# Minibinder mutations against an HTH marR-type domain-containing protein

The target is an HTH marR-type domain-containing protein.

Target sequence: MATELTRISADLRTTMESLLGTIDDLARELVRVLGVNQTDRRALELIILAGEKSMTPGILADRLGLTAAGTTIVLNRLEKMGYVSRSLHPTDRRRVIVLATDLAARRISELLHPLLDRGGKLLASDYDAREIAFVVEFLNRTIALQQEHLDHLRELDPYPH

Starting binder sequence: SEEEENKDKVLLFLLSQVFAGGFPQEIYFKYEFKKLVKKFKKKNPNSKFYKFFKKAYKKLIKTGDVDEVFNEIVDFLDQ

Predicted complex (target, then binder):
């Protein structure tokens, strides 16, 4: 029992490391295939998530930590690729808003869909609700522990030189 | 049955969100949700599934609250 628990725990650690690594690799390859860089990706995400609440260049600059000029460069690049457009605000035509295009949403969905569709089918066919609930419970407990420690670390001062 | 097929389709849509790697789950959720609404409209525009999902999609776009909409879908499936 103790030897088996130790062996399975090592397998769990290795599996979690691999999961986190493949999540990072997927994120990197998705932005590469979309033809964007890290700053462009962050901008596109913020624009997509804003949706109907409307992203403006000023808000985007603040969120990205960029100058107005730097933000204009990012927006020009995304617009040239067809991922964003600029238009007048629907209820205040003096404001310019930035919206993600159907092309951006379509390409993101097309790139993710094969993985997500197969994953959903895997869960539906190979696991029952009790098994999935156990995984959810375990992950939630792990997240809570990590969040508590993260909060603790955020209260610490940096080590001196 | 049609109702069970519709429930299975919604379940697979929800489960597929688990594997949204590298991008916020909200991006995939929002755009696949729109496709699902269109499918229900095409299949039967008078169905409780189309009526519910059309309303839920409008709420998602207006508020951006994925968790609330997710929970409403779960409650709907339990009926």
């Amino acid at each position: 029992m103790a030897t088996e628990l130790t062996r399975i725990s090592a397998d769990l650690r290795t599996t979690m490391e691999s999961l986190l690594g493949t999540i990072d690799d997927l994120a990197r390859e998705l932005v590469r295939v979309l033809g964007v860089n890290q700053t462009d990706r962050r901008a596109l995400e913020l624009i997509i998530l804003a949706g109907e609440k409307s992203m403006t260049p000023g808000i985007l600059a603040d969120r990205l930590g960029l100058t107005a000029a730097g933000t204009t460069i990012v927006l020009n690049r995304l617009e040239k690729m067809g991922y964003v457009s600029r238009s007048l605000h629907p209820t205040d035509r003096r404001r310019v808003i930035v919206l993600a295009t159907d092309l951006a949403a379509r390409r993101i969905s097309e790139l993710l869909h094969p993985l997500l569709d197969r994953g959903g089918k895997l869960l539906a066919s190979d696991y029952d609700a009790r098994e999935i609930a156990f995984v959810v419970e375990f992950l939630n407990r792990t997240i809570a522990l990590q969040q508590e420690h993260l909060d603790h670390l955020r209260e610490l001062d940096p080590y001196p030189h | 049955s049609e109702e069970e097929e519709n429930k299975d389709k919604v379940l697979l849509f929800l489960l597929s969100q688990v594997f949204a790697g590298g991008f916020p789950q909200e991006i995939y959720f929002k755009y696949e949700f729109k496709k699902l609404v269109k499918k229900f409209k095409k299949k039967n525009p008078n169905s409780k599934f189309y009526k519910f999902f059309k309303k839920a999609y409008k709420k998602l776009i207006k508020t951006g609250d994925v968790d609330e909409v997710f929970n409403e879908i779960v409650d709907f499936l339990d009926q």

All structures and binding changes described here are computed predictions, not experimental observations.

## Round 1: L12N

L12N replaces a leucine in the binder's first helix with a small polar amide. The starting design serves as the template, the best design so far, and has no reliable placement on the target, so L12 has no assignable partners.

Built from this template, the L12N variant is predicted to be neither the stronger nor the weaker binder. Its placement is also uncertain, which leaves the role of N12 unknown. The template keeps leucine.

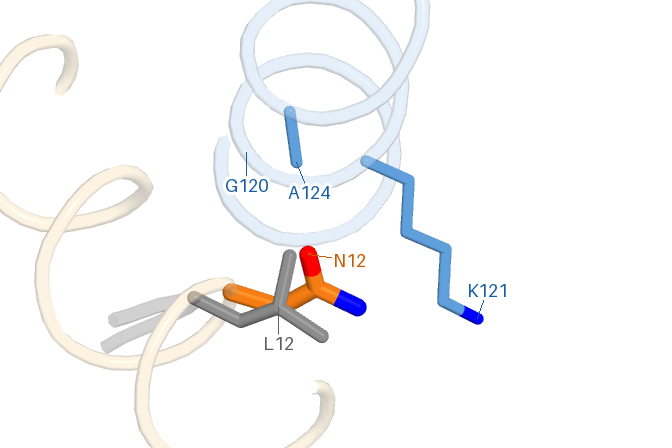
L12N beside target G120, K121 and A124, with the old side chain in gray, the new one in orange and target residues in blue. Here and below, any dashes link polar atoms that lie close in one sampled model; the text counts only contacts that most of the models share.

## Round 2: F19G

F19G removes an aromatic side chain from helix 1 and makes the backbone more flexible. What F19 touches in the template is unresolved.

Once F19G is introduced, the modelled binding becomes neither tighter nor weaker, and the mutation is dropped. The binder still lacks a settled position, so there may be little stable packing for the loss of the ring to disrupt.

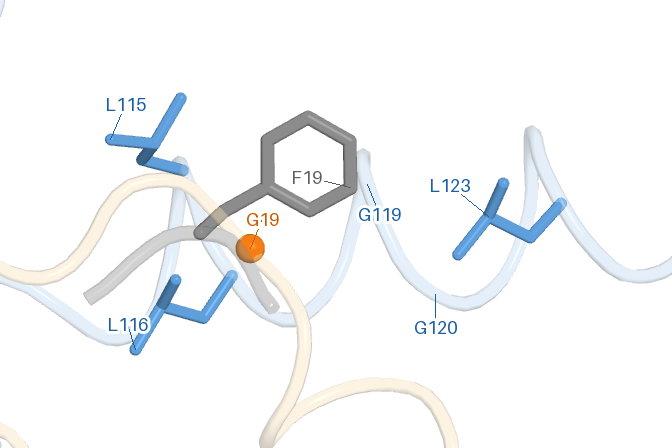
F19G with target L115, L116, G119, G120 and L123.

## Round 3: F19L+E26P

F19L puts a smaller hydrophobic residue in helix 1, while E26P trades a negative charge in helix 2 for a rigid proline. Neither original residue has dependable target contacts.

The pair leaves predicted affinity about where it is. L19 rests against target G119 and P26 against target L49, both plausible contacts for nonpolar side chains. They bring no net gain, the separate effects are unknown, and neither mutation is kept.

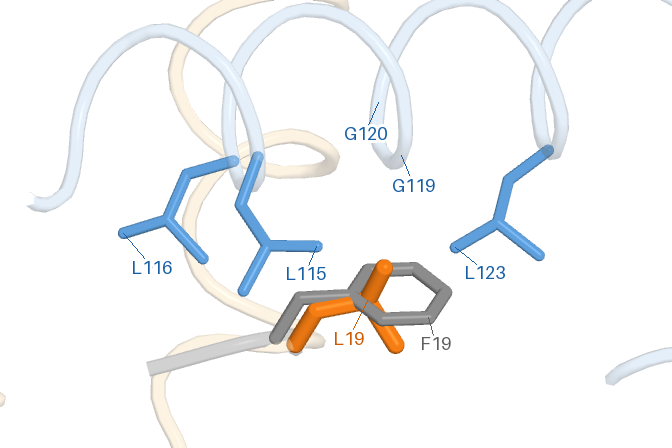
F19L with target L115, L116, G119, G120 and L123.

## Round 4: Y31F

This round examines Y31F, which removes the hydroxyl from a helix 2 tyrosine but retains its ring. The tyrosine's partners in the template are undetermined.

Computed binding is essentially unaffected. F31 cannot be located on the target with confidence either, so the result says little about whether the hydroxyl has a use. Y31 stays.

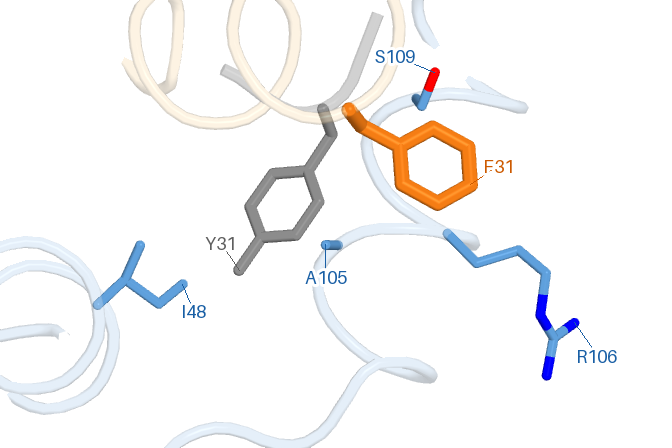
Y31F with target I48, A105, R106 and S109.

## Round 5: L15A+P24L

L15A trims a helix 1 leucine to a methyl group, and P24L replaces the proline at the start of helix 2 with a larger, more flexible residue. Neither position has an established contact in the template.

Together they push predicted binding in neither direction. The binding mode remains unclear, and the two mutations could be individually neutral or could offset each other. Both are set aside.

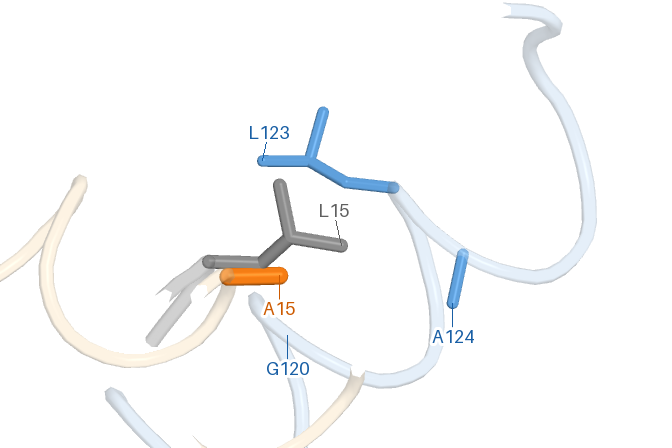
L15A with target G120, L123 and A124.

## Round 6: I27V

I27V shortens a helix 2 side chain by one carbon while keeping it branched and hydrophobic. The template gives no trustworthy picture of what I27 meets.

The I27V variant is expected to bind about as strongly as the template. Such a conservative change apparently does little to seat the binder, and V27 has no clear partners. Isoleucine is retained.

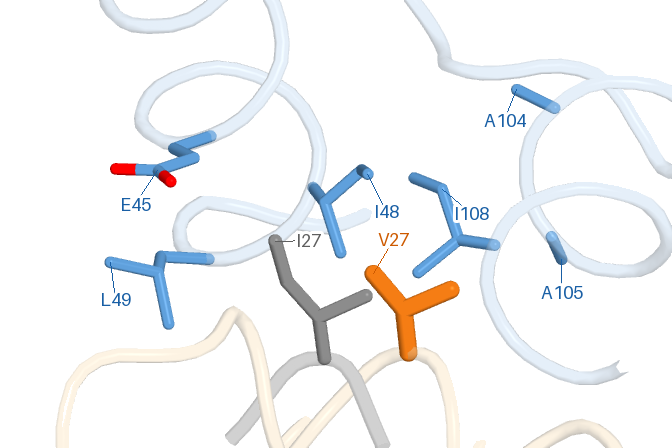
I27V with target E45, I48, L49, A104, A105 and I108.

## Round 7: F19E

F19E puts a negatively charged side chain in place of the helix 1 phenylalanine, whose contacts are undefined.

With F19E in place, the binder is predicted to hold neither more nor less tightly, and the template is unchanged. No definite arrangement emerges for E19. Burying a charge is usually costly, so this tolerance suggests that position 19 is not firmly buried at this stage.

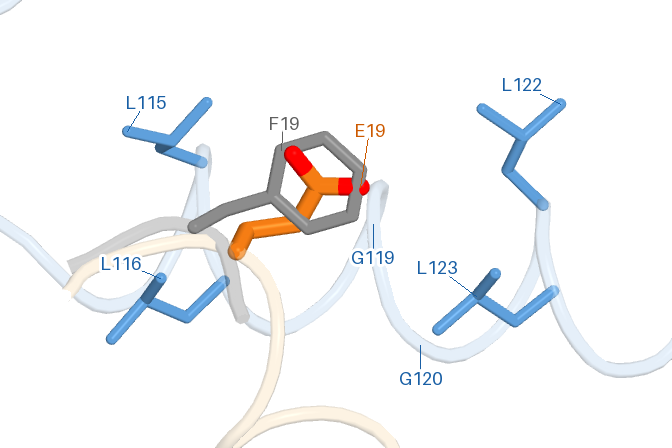
F19E with target L115, L116, G119, G120, L122 and L123.

## Round 8: L12W+F19T

Both mutations lie in helix 1: L12W adds a bulky indole, and F19T substitutes a small polar residue. Neither L12 nor F19 has a reliable partner in the template.

The combination weakens predicted affinity and is discarded. The variant has no well-defined position on the target, so contacts do not explain the loss. The bulk of tryptophan or the low helix preference of β-branched threonine could contribute, but this round cannot separate them.

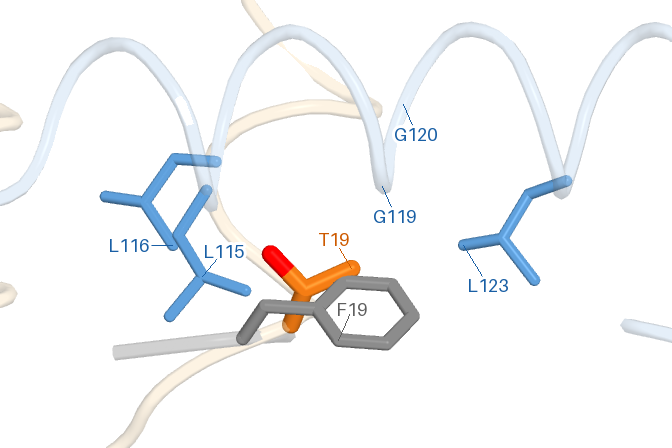
F19T with target L115, L116, G119, G120 and L123.

## Round 9: F19I

Here the mutation is F19I, which keeps this helix 1 position hydrophobic but exchanges the ring for a β-branched chain. The ring's surroundings in the template are uncertain.

Modelled binding is diminished, so F19 stays. I19 has no dependable contacts to account for this. Both weaker variants at this position carry a β-branched residue, whereas those with glycine, leucine or glutamate hold level. Branching near the backbone may therefore matter more than polarity, although threonine and leucine are tested only alongside other mutations.

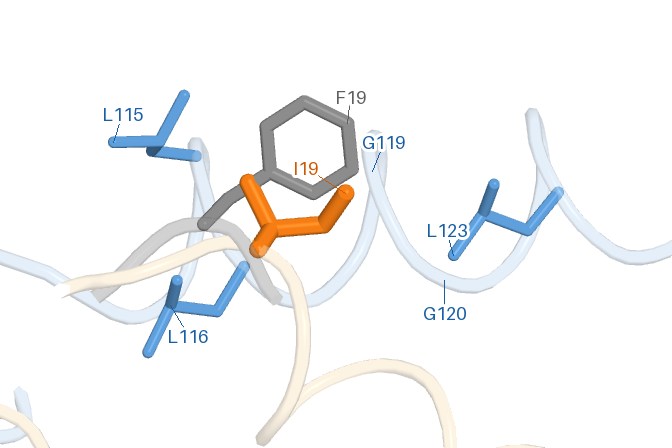
F19I with target L115, L116, G119, G120 and L123.

## Round 10: I61K

I61K replaces a hydrophobic residue in helix 3 with a long, positively charged one. No target contact can be assigned to I61.

Overall, I61K moves predicted binding neither up nor down, and it is not carried forward. K61 only grazes target E52. The charges are complementary, but such a glancing contact probably contributes little in competition with water.

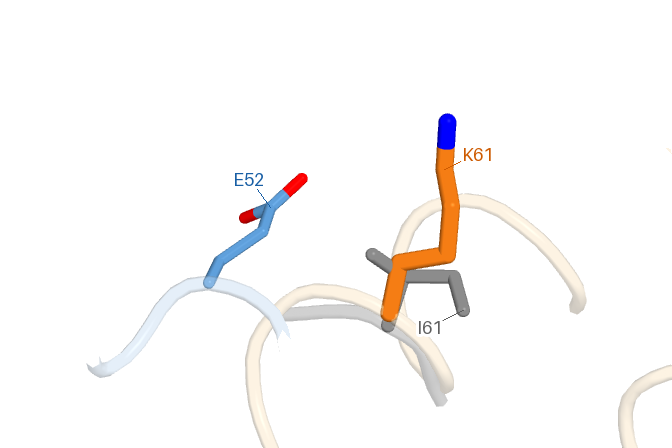
I61K with target E52.

## Round 11: E32L

E32L exchanges a helix 2 glutamate, whose target partners are unknown, for a nonpolar residue that also suits a helix.

The resulting variant is computed to be no stronger and no weaker than the template. Its position on the target is still ambiguous, suggesting that extra hydrophobic surface here is not enough to anchor it. E32 remains.

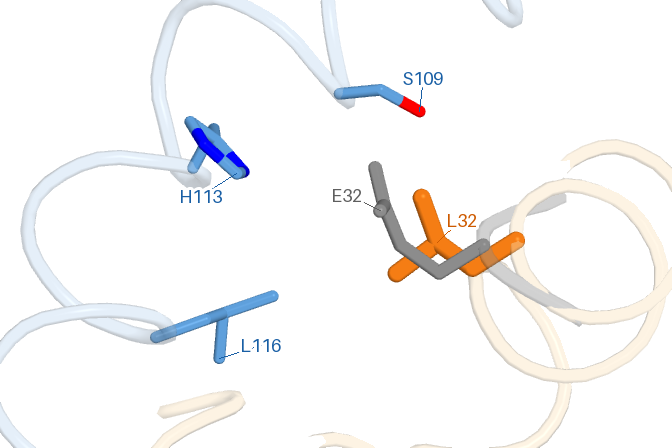
E32L with target S109, H113 and L116.

## Round 12: S16L

S16L replaces a small polar residue in helix 1 with a larger hydrophobic one. The serine has no firmly modelled contacts.

Once S16L is introduced, the design becomes a weaker binder in the prediction, and the template keeps serine. Neither version docks convincingly, so the cause is unresolved. Leucine's branched, wholly nonpolar side chain may be a poor match for this site.

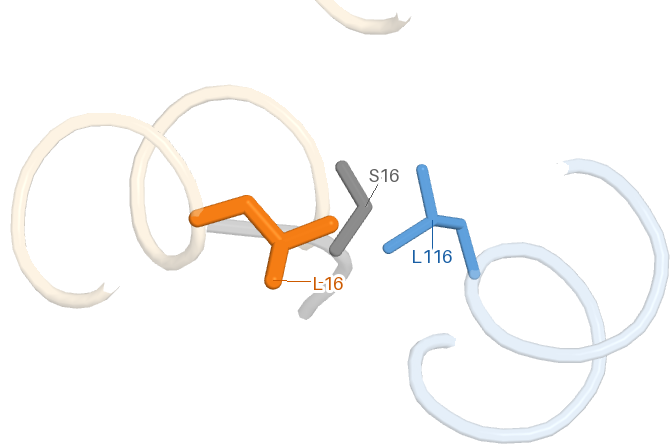
S16L with target L116, showing the old binder laid onto the new pose.

## Round 13: F23H

F23H sits in the loop between helices 1 and 2 and swaps the phenyl ring for a smaller, more polar imidazole. Where F23 meets the target is undetermined.

The mutation leaves expected affinity as it is and is not adopted. H23 finds no consistent site, so the hydrogen-bonding groups of this small ring seem insufficient to hold the loop on the target.

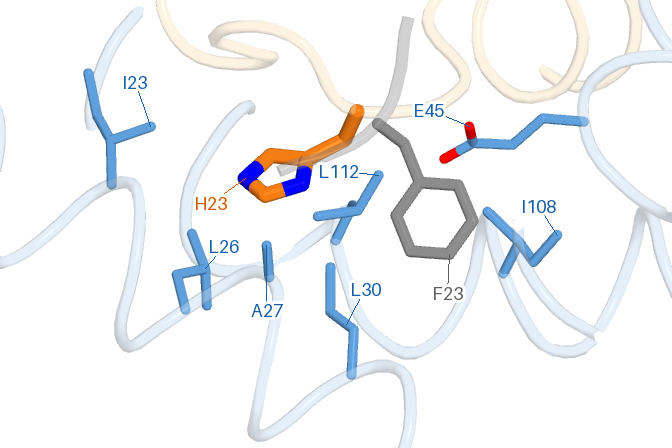
F23H with target I23, L26, A27, L30, E45, I108 and L112.

## Round 14: F23W

This round examines F23W, which gives the same loop position a larger, two-ring side chain. As before, F23 has no defined partners.

Predicted binding is greatly enhanced, and the variant becomes the template. The binder now has a defined placement, with W23 packed against target L30, R41 and I108. The broad indole suits both the aliphatic side chains and the long stem of the arginine. It probably spans these residues, which lie far apart in the target sequence, better than phenylalanine or histidine can, and so anchors the binder.

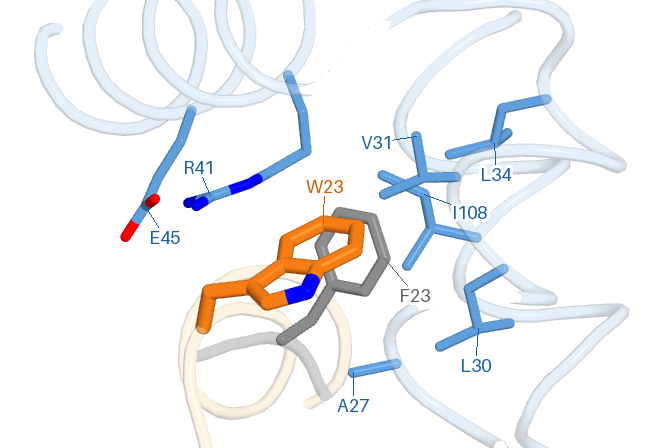
F23W with target A27, L30, V31, L34, R41, E45 and I108.

## Round 15: E26M+G64N

E26M replaces a helix 2 glutamate that lies against target L49 in the W23 template. G64N adds an amide side chain in the loop after helix 3, where glycine makes no lasting target contact.

The pair pushes predicted binding upward, and both mutations join the template. M26 packs against target L49, while N64 just brushes it. Binder W23 also gains packing with target A27 and L34 and a hydrogen bond to the A27 backbone.

Methionine is a more natural neighbor for leucine than a charged glutamate is, and the tryptophan appears to seat more fully. Neither mutation is tested alone, so the gain belongs to the pair.

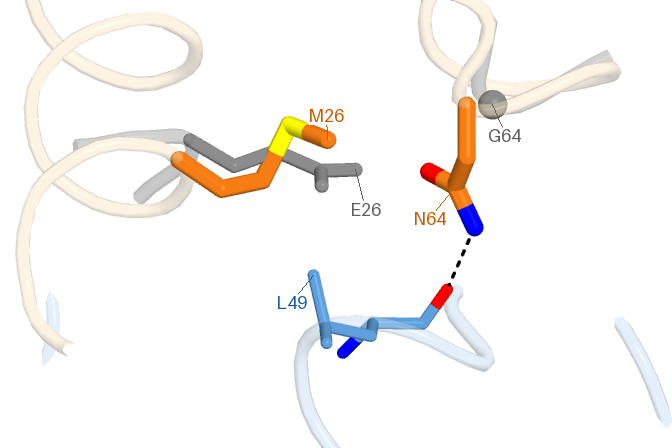
E26M+G64N with target L49.

## Round 16: S16R

S16R places a long, positively charged side chain in helix 1. In the current template, S16 rests against target L116.

The S16R variant is predicted to be the stronger binder and becomes the template. R16 keeps the L116 contact, adds packing with target H113 and D117, and forms a salt bridge with D117. Elsewhere, a hydrogen bond from the backbone of binder K62 to target K53 is lost.

Arginine likely fits because its stem can lie along the leucine while its tip pairs with the aspartate. The earlier S16L offers no such charge, though it is made on a different template and is not directly comparable.

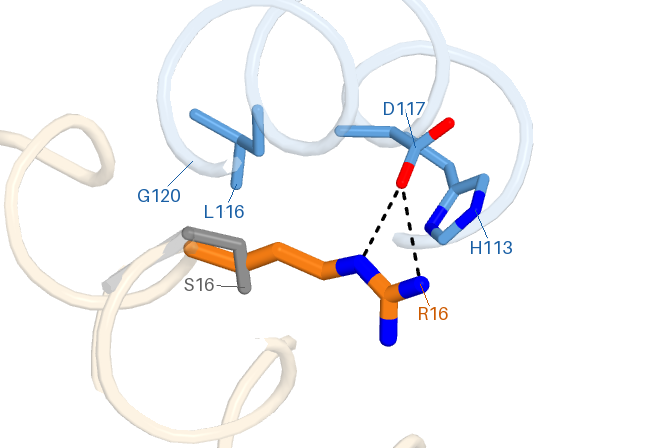
S16R with target H113, L116, D117 and G120.

## Final design: S16R+F23W+E26M+G64N

The best design overall carries S16R+F23W+E26M+G64N. It is predicted to bind far better than the starting design, and its interface is modelled with confidence.

Final binder sequence: SEEEENKDKVLLFLLRQVFAGGWPQMIYFKYEFKKLVKKFKKKNPNSKFYKFFKKAYKKLIKTNDVDEVFNEIVDFLDQ

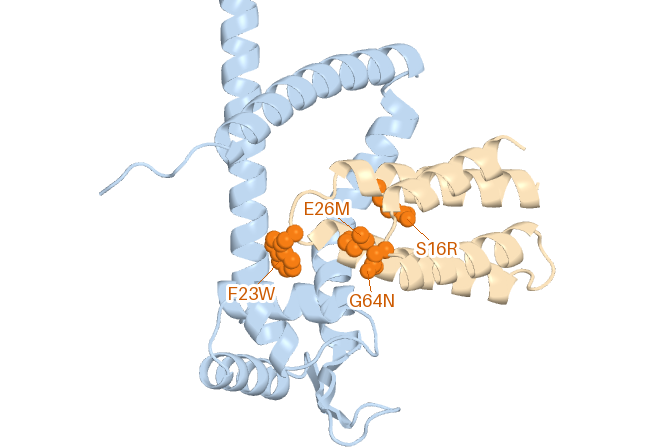
The whole final complex, with the target in pale blue, the binder in pale orange and the side chains that differ from the start as orange spheres.

## What this target wants from a binder

Above all, the predictions favor tryptophan at binder position 23, where it lies in a mostly hydrophobic site formed by target A27, L30, V31, L34, R41 and I108. They also favor arginine at 16, to pair with target D117. Around target L49, they favor the combination of nonpolar M26 for packing and polar N64, which hydrogen-bonds to the L49 backbone in the final model.

Unchanged residues supply the rest of the modelled interface. Along helix 1 and the following loop, hydrophobic L12, L15, V18, F19 and A20 cover the target surface from L116 to A124, where G119 and G120 leave room for close packing. In helix 2, P24 meets target L30 and L112, and I27 sits among target E45, I48, L49, A105 and I108. Aromatic Y28 and Y31 lie along the target stretch from A105 to L116, with Y28 hydrogen-bonding to H113. Binder K30 rests on target L49, and binder K34 forms a salt bridge with target D102.

The predictions argue against the smaller phenylalanine or histidine rings at 23 and, at least in the starting design, against F19I, S16L and L12W+F19T. The neutral mutations all come from a binder without a settled placement, so they should not be assumed harmless once W23 is in place.